User: The target is dynein heavy chain-like protein MAL7P1.162 isoform X1 from oysters (Ostreidae), possibly just one domain of it.

Target sequence: MMPVLTNEDLDSMKGDIKELKALAAPPQAVKNTMEAVALLLGYSPSQAKNWSFLRQLCNRGSFLNKMQEVQCEEIKMASAKRARSLISPYNQDKIESISKATVQMYNWAEGTLAEVDNYLDARKELLKGSSNKSALKYST

Starting 85-residue minibinder: QSSRAKNLKRFSKIYKAMMEIMKEYQAKGKGAKGAQAFVRQRTQIRMRRLYKKLKKLLENGADEETIDAAFDEFEVALLTVQKQR

Predicted complex (target, then binder):
């Protein structure tokens, strides 16, 4: 049975969220990252572009739970495509240099998008070899 | 019936693969940042949910099409995790 996130993990994320929602005029990298997060959580494009909405989203008690529970197979292709275009100009080091409070949100978005890509690749691989299931390899 | 034996052998192989992945994630989790831990925990919860679903279908003697679909869904989840390495 896998452990639940520690109180230290949650406190770190809550501290980041507190800093982010205090920004009235965020750097573009911060705005882009949070737009990507909202899109991956299933919010509409108009909601995701609205920084006031994104600040309110961070105040919701369910925000961290939604990030923990999102299922990659349910993420819309258009949302994933837009989210990737928003964060592709950056990497973790660039984000950290602009906003340390944004690093975990960026890592979550990048990790979620990587999971979507891996899911699509895995689905394609399984369908290609559906008549030869014994050839599938799990950890080599 | 050879179909049942085939399904049980496939289930055993998949269970061993899942347990190996779970052990690997526990070993790697000690240094993970909160956001990385979110993604890893979400993935493990999904695999356990799919495992329980598949186990129940096999125990209840569900039809072969339903069992095959559940195997496929679980195998996609396993492959997804392996590609995340």
């Amino acid at each position: 049975m896998m452990p639940v996130l520690t109180n230290e993990d949650l406190d770190s994320m809550k501290g980041d969220i507190k800093e982010l929602k205090a920004l009235a005029a965020p750097p573009q990298a911060v705005k882009n990252t949070m737009e990507a997060v909202a899109l991956l959580l299933g919010y509409s494009p108009s909601q995701a572009k609205n920084w006031s909405f994104l600040r309110q989203l961070c105040n919701r008690g369910s925000f961290l739970n939604k990030m923990q529970e999102v299922q990659c197979e349910e993420i819309k292709m258009a949302s994933a495509k837009r989210a990737r275009s928003l964060i592709s100009p950056y990497n973790q080091d660039k984000i950290e240099s602009i906003s340390k409070a944004t690093v975990q949100m960026y890592n979550w978005a990048e990790g979620t998008l990587a999971e979507v890509d891996n899911y699509l690749d895995a689905r394609k691989e399984l369908l290609k070899g559906s008549s030869n299931k014994s050839a599938l390899k799990y950890s080599t | 019936q050879s179909s049942r034996a085939k399904n049980l052998k496939r289930f055993s192989k998949i269970y061993k693969a899942m347990m190996e992945i779970m052990k690997e994630y526990q070993a790697k989790g000690k240094g993970a940042k909160g956001a990385q831990a979110f993604v890893r925990q979400r993935t493990q919860i999904r695999m356990r949910r799919l495992y329980k679903k598949l186990k129940k279908l096999l125990e209840n003697g569900a039809d072969e099409e339903t069992i095959d679909a559940a195997f496929d869904e679980f195998e996609v989840a396993l492959l997804t995790v392996q590609k995340q390495r």

What is the site like?

Model: It is mostly helical, mixing hydrophobic target residues such as Leu64, Trp108 and Leu126 with acidic ones such as Glu115. The binder meets it mainly through helices 2 and 3. Every structure and binding outcome here comes from computation, not measurement.

User: All mutations are in the binder. Ala35, in helix 2, rests on the target's Asn107 and Trp108. Is A35T predicted to be better, worse or a tie?

Model: A tie. Threonine hydrogen-bonds to the target's Asn107 backbone and reaches Gly111 but leaves Trp108, probably an even trade. The starting design remains the current lead.

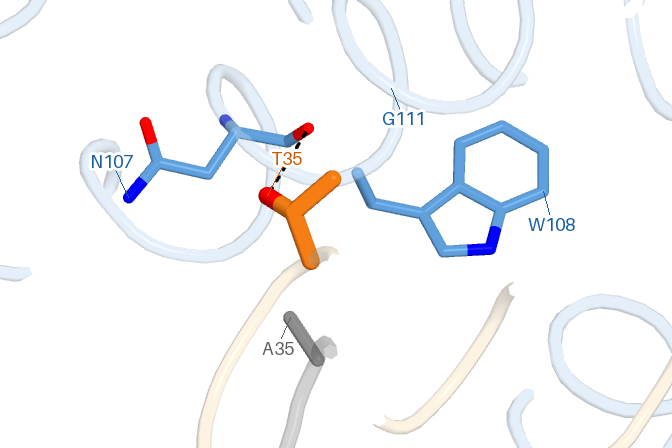
A35T near target Asn107, Trp108 and Gly111, with the old side chain gray, the new one orange and target residues blue. Dashes in these pictures mark polar contacts in a single prediction; the text follows the consensus of the predictions, so the two can differ.

User: Val39, in helix 2, only grazes the target's Trp108, Gly111, Thr112 and Glu115. Would you expect V39L to help engagement?

Model: Yes, it should help. Leucine packs against target Gly111, likely filling space left by glycine's lack of a side chain. This design becomes the current lead.

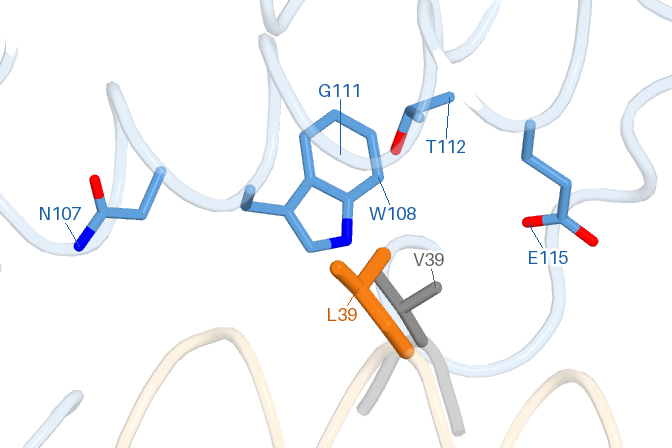
V39L near target Trp108, Gly111 and Thr112.

User: Gln41, in helix 2, lies against target Val4 and Leu5. Is Q41R predicted to be beneficial, detrimental or neutral?

Model: Neutral. Arginine loses Val4 but keeps Leu5, which apparently suffices here. Glutamine stays.

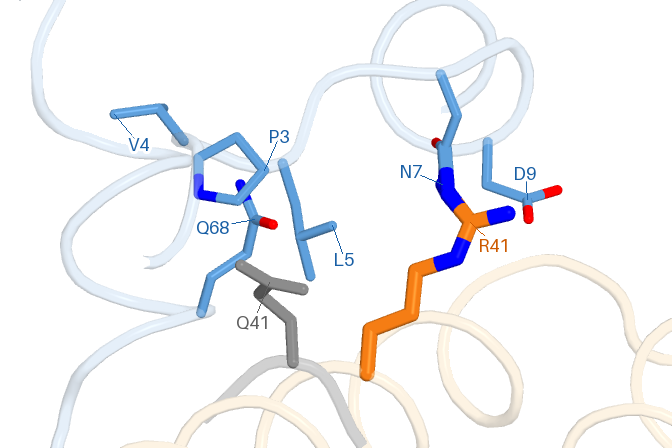
Q41R near target Val4, Leu5 and Gln68.

User: Leu79, in helix 3, contacts target Ala122. How does L79Y compare with the current lead?

Model: It is predicted to be worse. Tyrosine also reaches target Glu125, but binder Lys83 loses both its salt bridge to that residue and its contact with Ala122. The ring may crowd the lysine out.

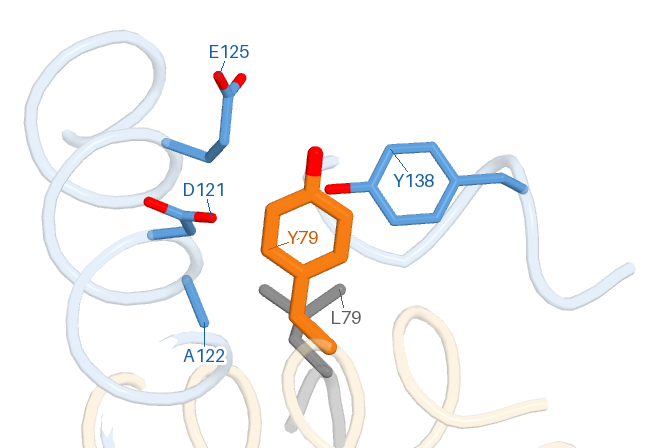
L79Y near target Ala122 and Glu125.

User: Loop residue Lys33 skims target Asp9 and Gln104, while Leu39 sits on Gly111. Should K33R with L39A help?

Model: No, the pair should hinder engagement. Arginine finds no stable partner, alanine only brushes target Glu115, and binder Ala35 loses Gln104 and Trp108. Lost leucine packing is a plausible cause, though neither mutation is isolated.

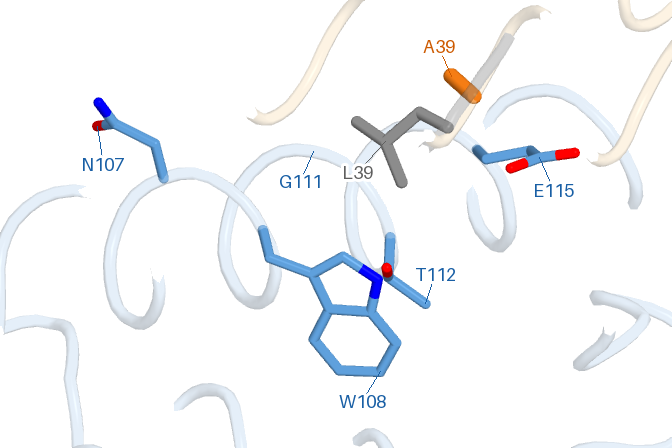
L39A near target Trp108, Gly111 and Glu115.

User: Leu79 still rests on target Ala122. Which label fits L79M?

Model: Neutral, as modelled, so leucine stays. Methionine touches Ala122 and Glu125 as tyrosine does, but binder Lys83 keeps its salt bridge, perhaps because a flexible chain leaves it room.

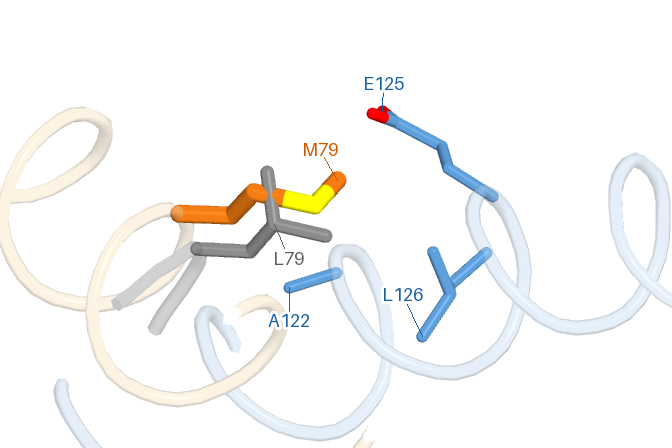
L79M near target Ala122, Glu125 and Leu126.

User: Loop residue Ala32 hardly reaches target Asp9. Is A32G better, worse or a tie?

Model: A predicted tie, and it is not kept. Glycine is just as remote, suggesting the methyl group contributes little.

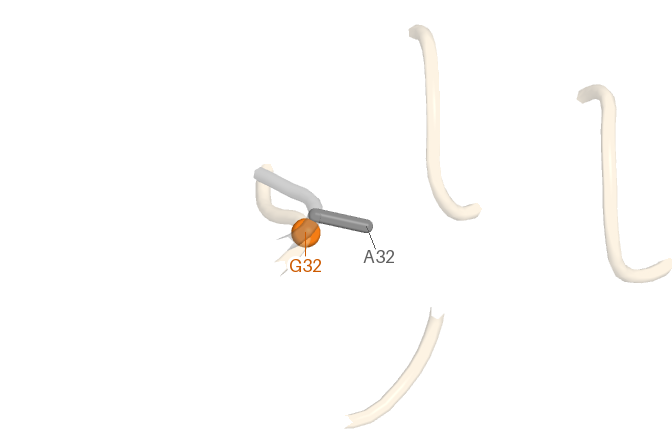
A32G, with no target residue close enough to draw.

User: Leu39 packs against target Gly111. Would you expect L39F to help?

Model: No, it should hinder engagement severely. Phenylalanine adds target Trp108 and Thr112, but binder Ala35 loses its backbone hydrogen bond and packing with Gln104. The ring is probably too bulky to let the helix settle.

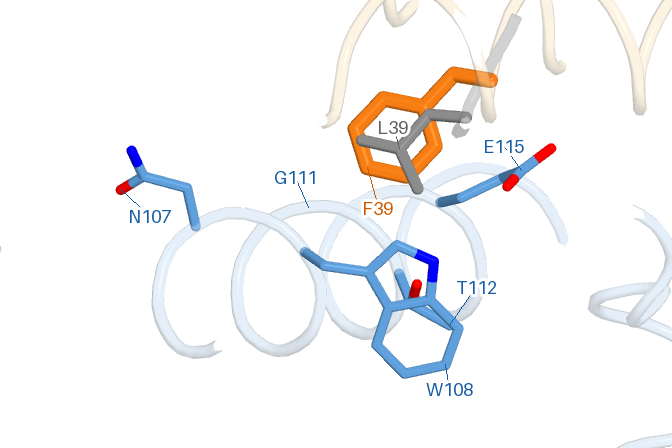
L39F near target Trp108, Gly111 and Thr112.

User: With that same leucine on Gly111, what label does L39I get?

Model: Neutral, by prediction. Isoleucine contacts target Trp108 and Gly111, consistent with a preference for an aliphatic chain of this size. Leucine stays.

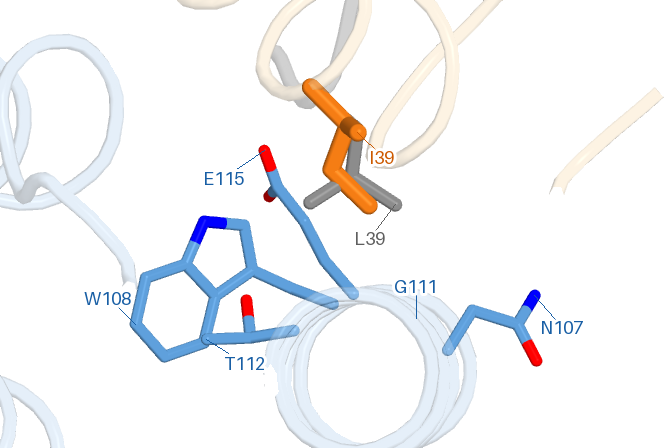
L39I near target Trp108 and Gly111.

User: Arg48, in helix 2, has only glancing contact with target Met1, Met2 and Pro3. How does R48W compare?

Model: It is a computed tie and is left out. Tryptophan lies on Met2, but a chain end may be too mobile to reward packing.

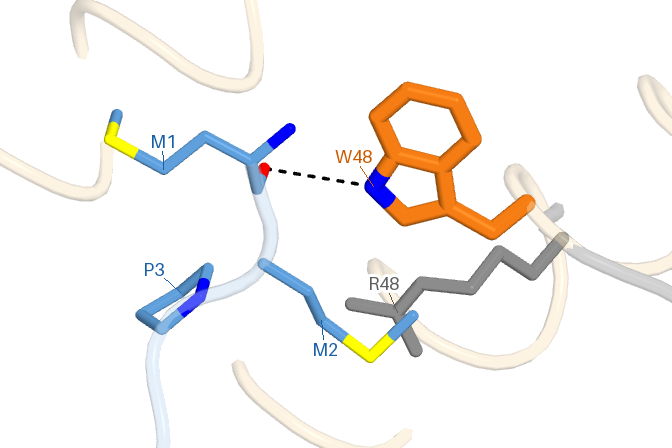
R48W near target Met1, Met2 and Pro3.

User: Gln84, in the binder's tail, touches target Glu115 and Asn118. Should Q84H help?

Model: Yes, it should, and this design becomes the current lead. Histidine itself scarcely meets Asn118. Elsewhere, binder Gly34 gains a backbone hydrogen bond to target Asp9, and binder Val76 reaches Ala122, so the benefit may be indirect.

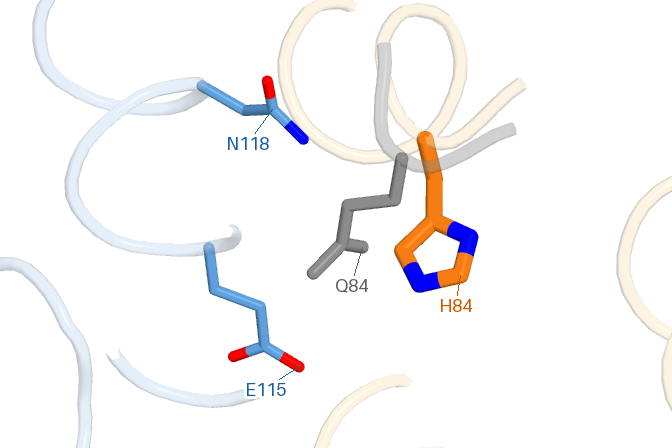
Q84H near target Glu115 and Asn118.

User: Leu39 now contacts target Trp108 and Gly111. Arg42, in helix 2, packs against Gln68 and Val70, hydrogen-bonds to Thr112 and the Met67 and Val70 backbones, and forms a salt bridge with Glu115. What label fits L39V with R42T?

Model: Strongly detrimental in the prediction, which yields no reliable bound arrangement. Valine allows one in the starting design, so suspicion falls on threonine, too short and uncharged to replace arginine's network. R42T is not tested alone, however.

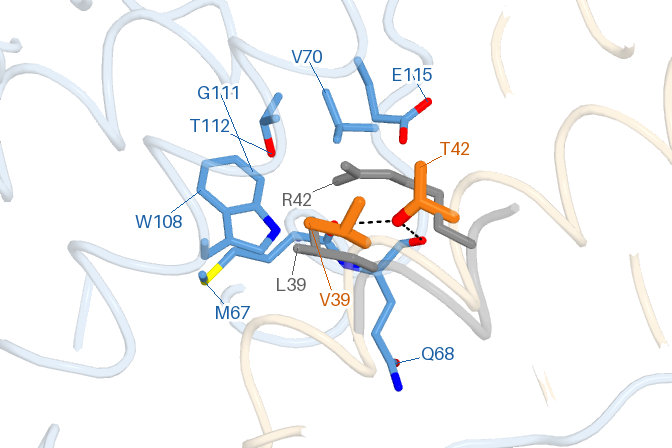
R42T and L39V near target Met67, Val70, Gly111, Thr112 and Glu115.

User: Arg46, in helix 2, lies on target Gln71 and pairs with Glu115, while Leu78, in helix 3, grazes Leu136. How do R46Y and L78I fare together?

Model: They are predicted to be far worse. Tyrosine keeps Gln71 without the salt bridge, and isoleucine has no lasting contact. Binder Gly34 and Arg42 also lose hydrogen bonds to target Asp9 and Val70, respectively. Removing positive charge beside an acidic patch may hurt, but either mutation could be responsible.

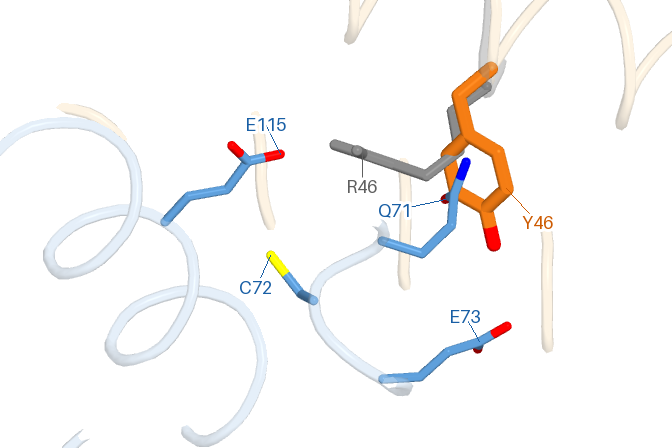
R46Y near target Gln71, Glu73 and Glu115.

User: Met22, in helix 1, has no consistent target contact in the current lead. Would you expect M22L to help?

Model: No, it should hinder engagement. Leucine has no stable contact either, and binder Val76 loses target Ala122. The contacts offer no clear explanation.

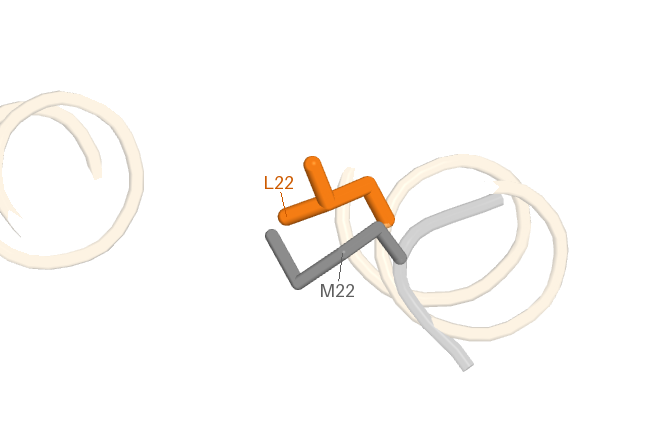
M22L, with no target residue close enough to draw.

User: Ala37, in helix 2, just brushes target Leu5 and Asp9. Is A37R beneficial, detrimental or neutral?

Model: It is computed to be neutral and is not kept. Arginine touches target Thr6 and forms a salt bridge with Asp9, but binder Arg42 loses its hydrogen bond to Val70, possibly cancelling the gain.

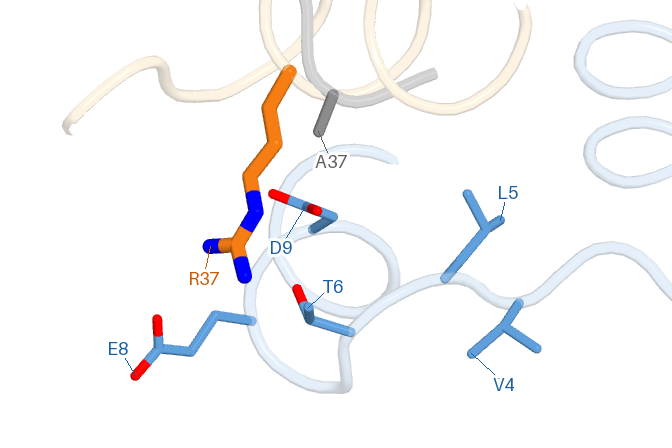
A37R near target Leu5, Thr6 and Asp9.

User: Gln26, in helix 1, skims target Met1, and Gln36, in helix 2, has no regular partner. How does Q26D with Q36H compare?

Model: It is predicted to be better and becomes the current lead. Aspartate only grazes target Met2, while histidine packs against Asn107. Binder Phe38 gains Trp108 and Arg46 pairs with target Glu73, although Gln41 and Arg42 lose hydrogen bonds to the target's backbone. The new packing may help, but neither mutation can be credited alone.

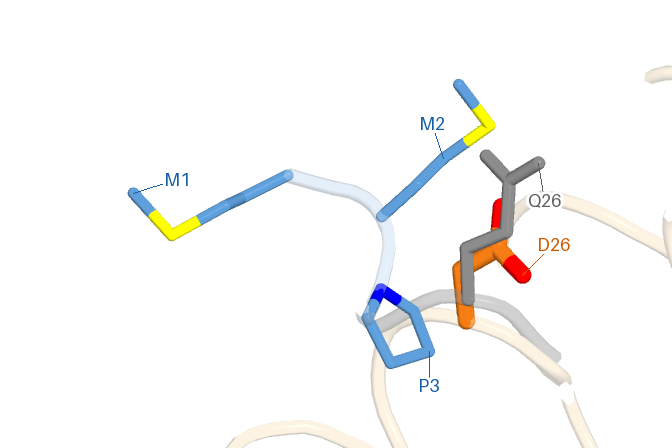
Q26D near target Met1, Met2 and Pro3.

User: In this lead, Gln41 rests on target Leu5 and hydrogen-bonds to Gln68. Should Q41R help here?

Model: No, it should hinder engagement greatly. Arginine keeps Leu5 but loses the Gln68 bond. Binder His36, Arg46 and Glu75 also part from target Asn107, Glu73 and Leu126, respectively. Since this mutation ties earlier, its cost seems to depend on the surrounding sequence and pose.

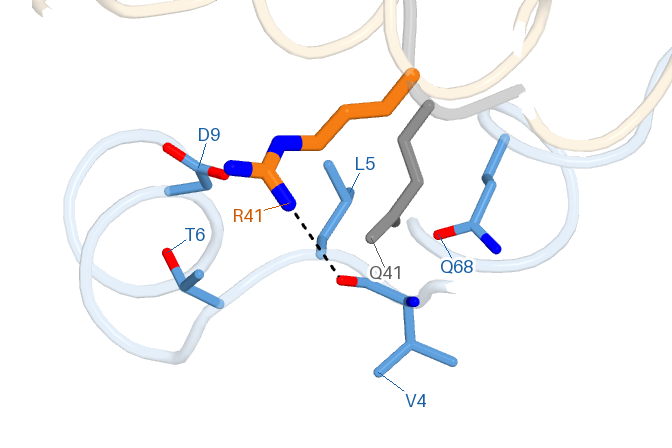
Q41R near target Leu5, Asp9 and Gln68.

User: Which design is best overall, and what does this target want?

Model: The design carrying Q26D, Q36H, V39L and Q84H is predicted to bind far better than the start, with a confidently modelled interface.

Final sequence: QSSRAKNLKRFSKIYKAMMEIMKEYDAKGKGAKGAHAFLRQRTQIRMRRLYKKLKKLLENGADEETIDAAFDEFEVALLTVQKHR

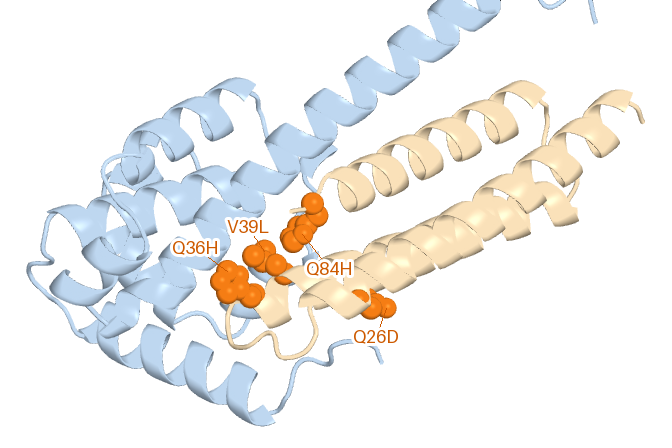
The final complex, with the target pale blue, the binder pale orange and side chains that differ from the start as orange spheres.

On binder helix 2, the predictions favor leucine or isoleucine at 39 over target Gly111, glutamine at 41 for Gln68, and arginines at 42 and 46 facing Glu115 and Glu73. Small Ala35 sits against target Gln104, Asn107 and Trp108, and aromatic Phe38, never varied, fills the patch around Leu5, Met13, Leu64 and Met67.

On helix 3, Val76 and Thr80 pack on target Tyr119, while leucine or methionine at 79 covers Ala122 and leaves room for Lys83 to pair with Glu125. The predictions also favor keeping Met22, His84, and Asp26 together with His36, for less certain reasons.

They argue against aromatic rings at 39 or 79, arginine at 41 in the final design and, from paired mutations only, shrinking 39 or giving up the arginines at 42 and 46.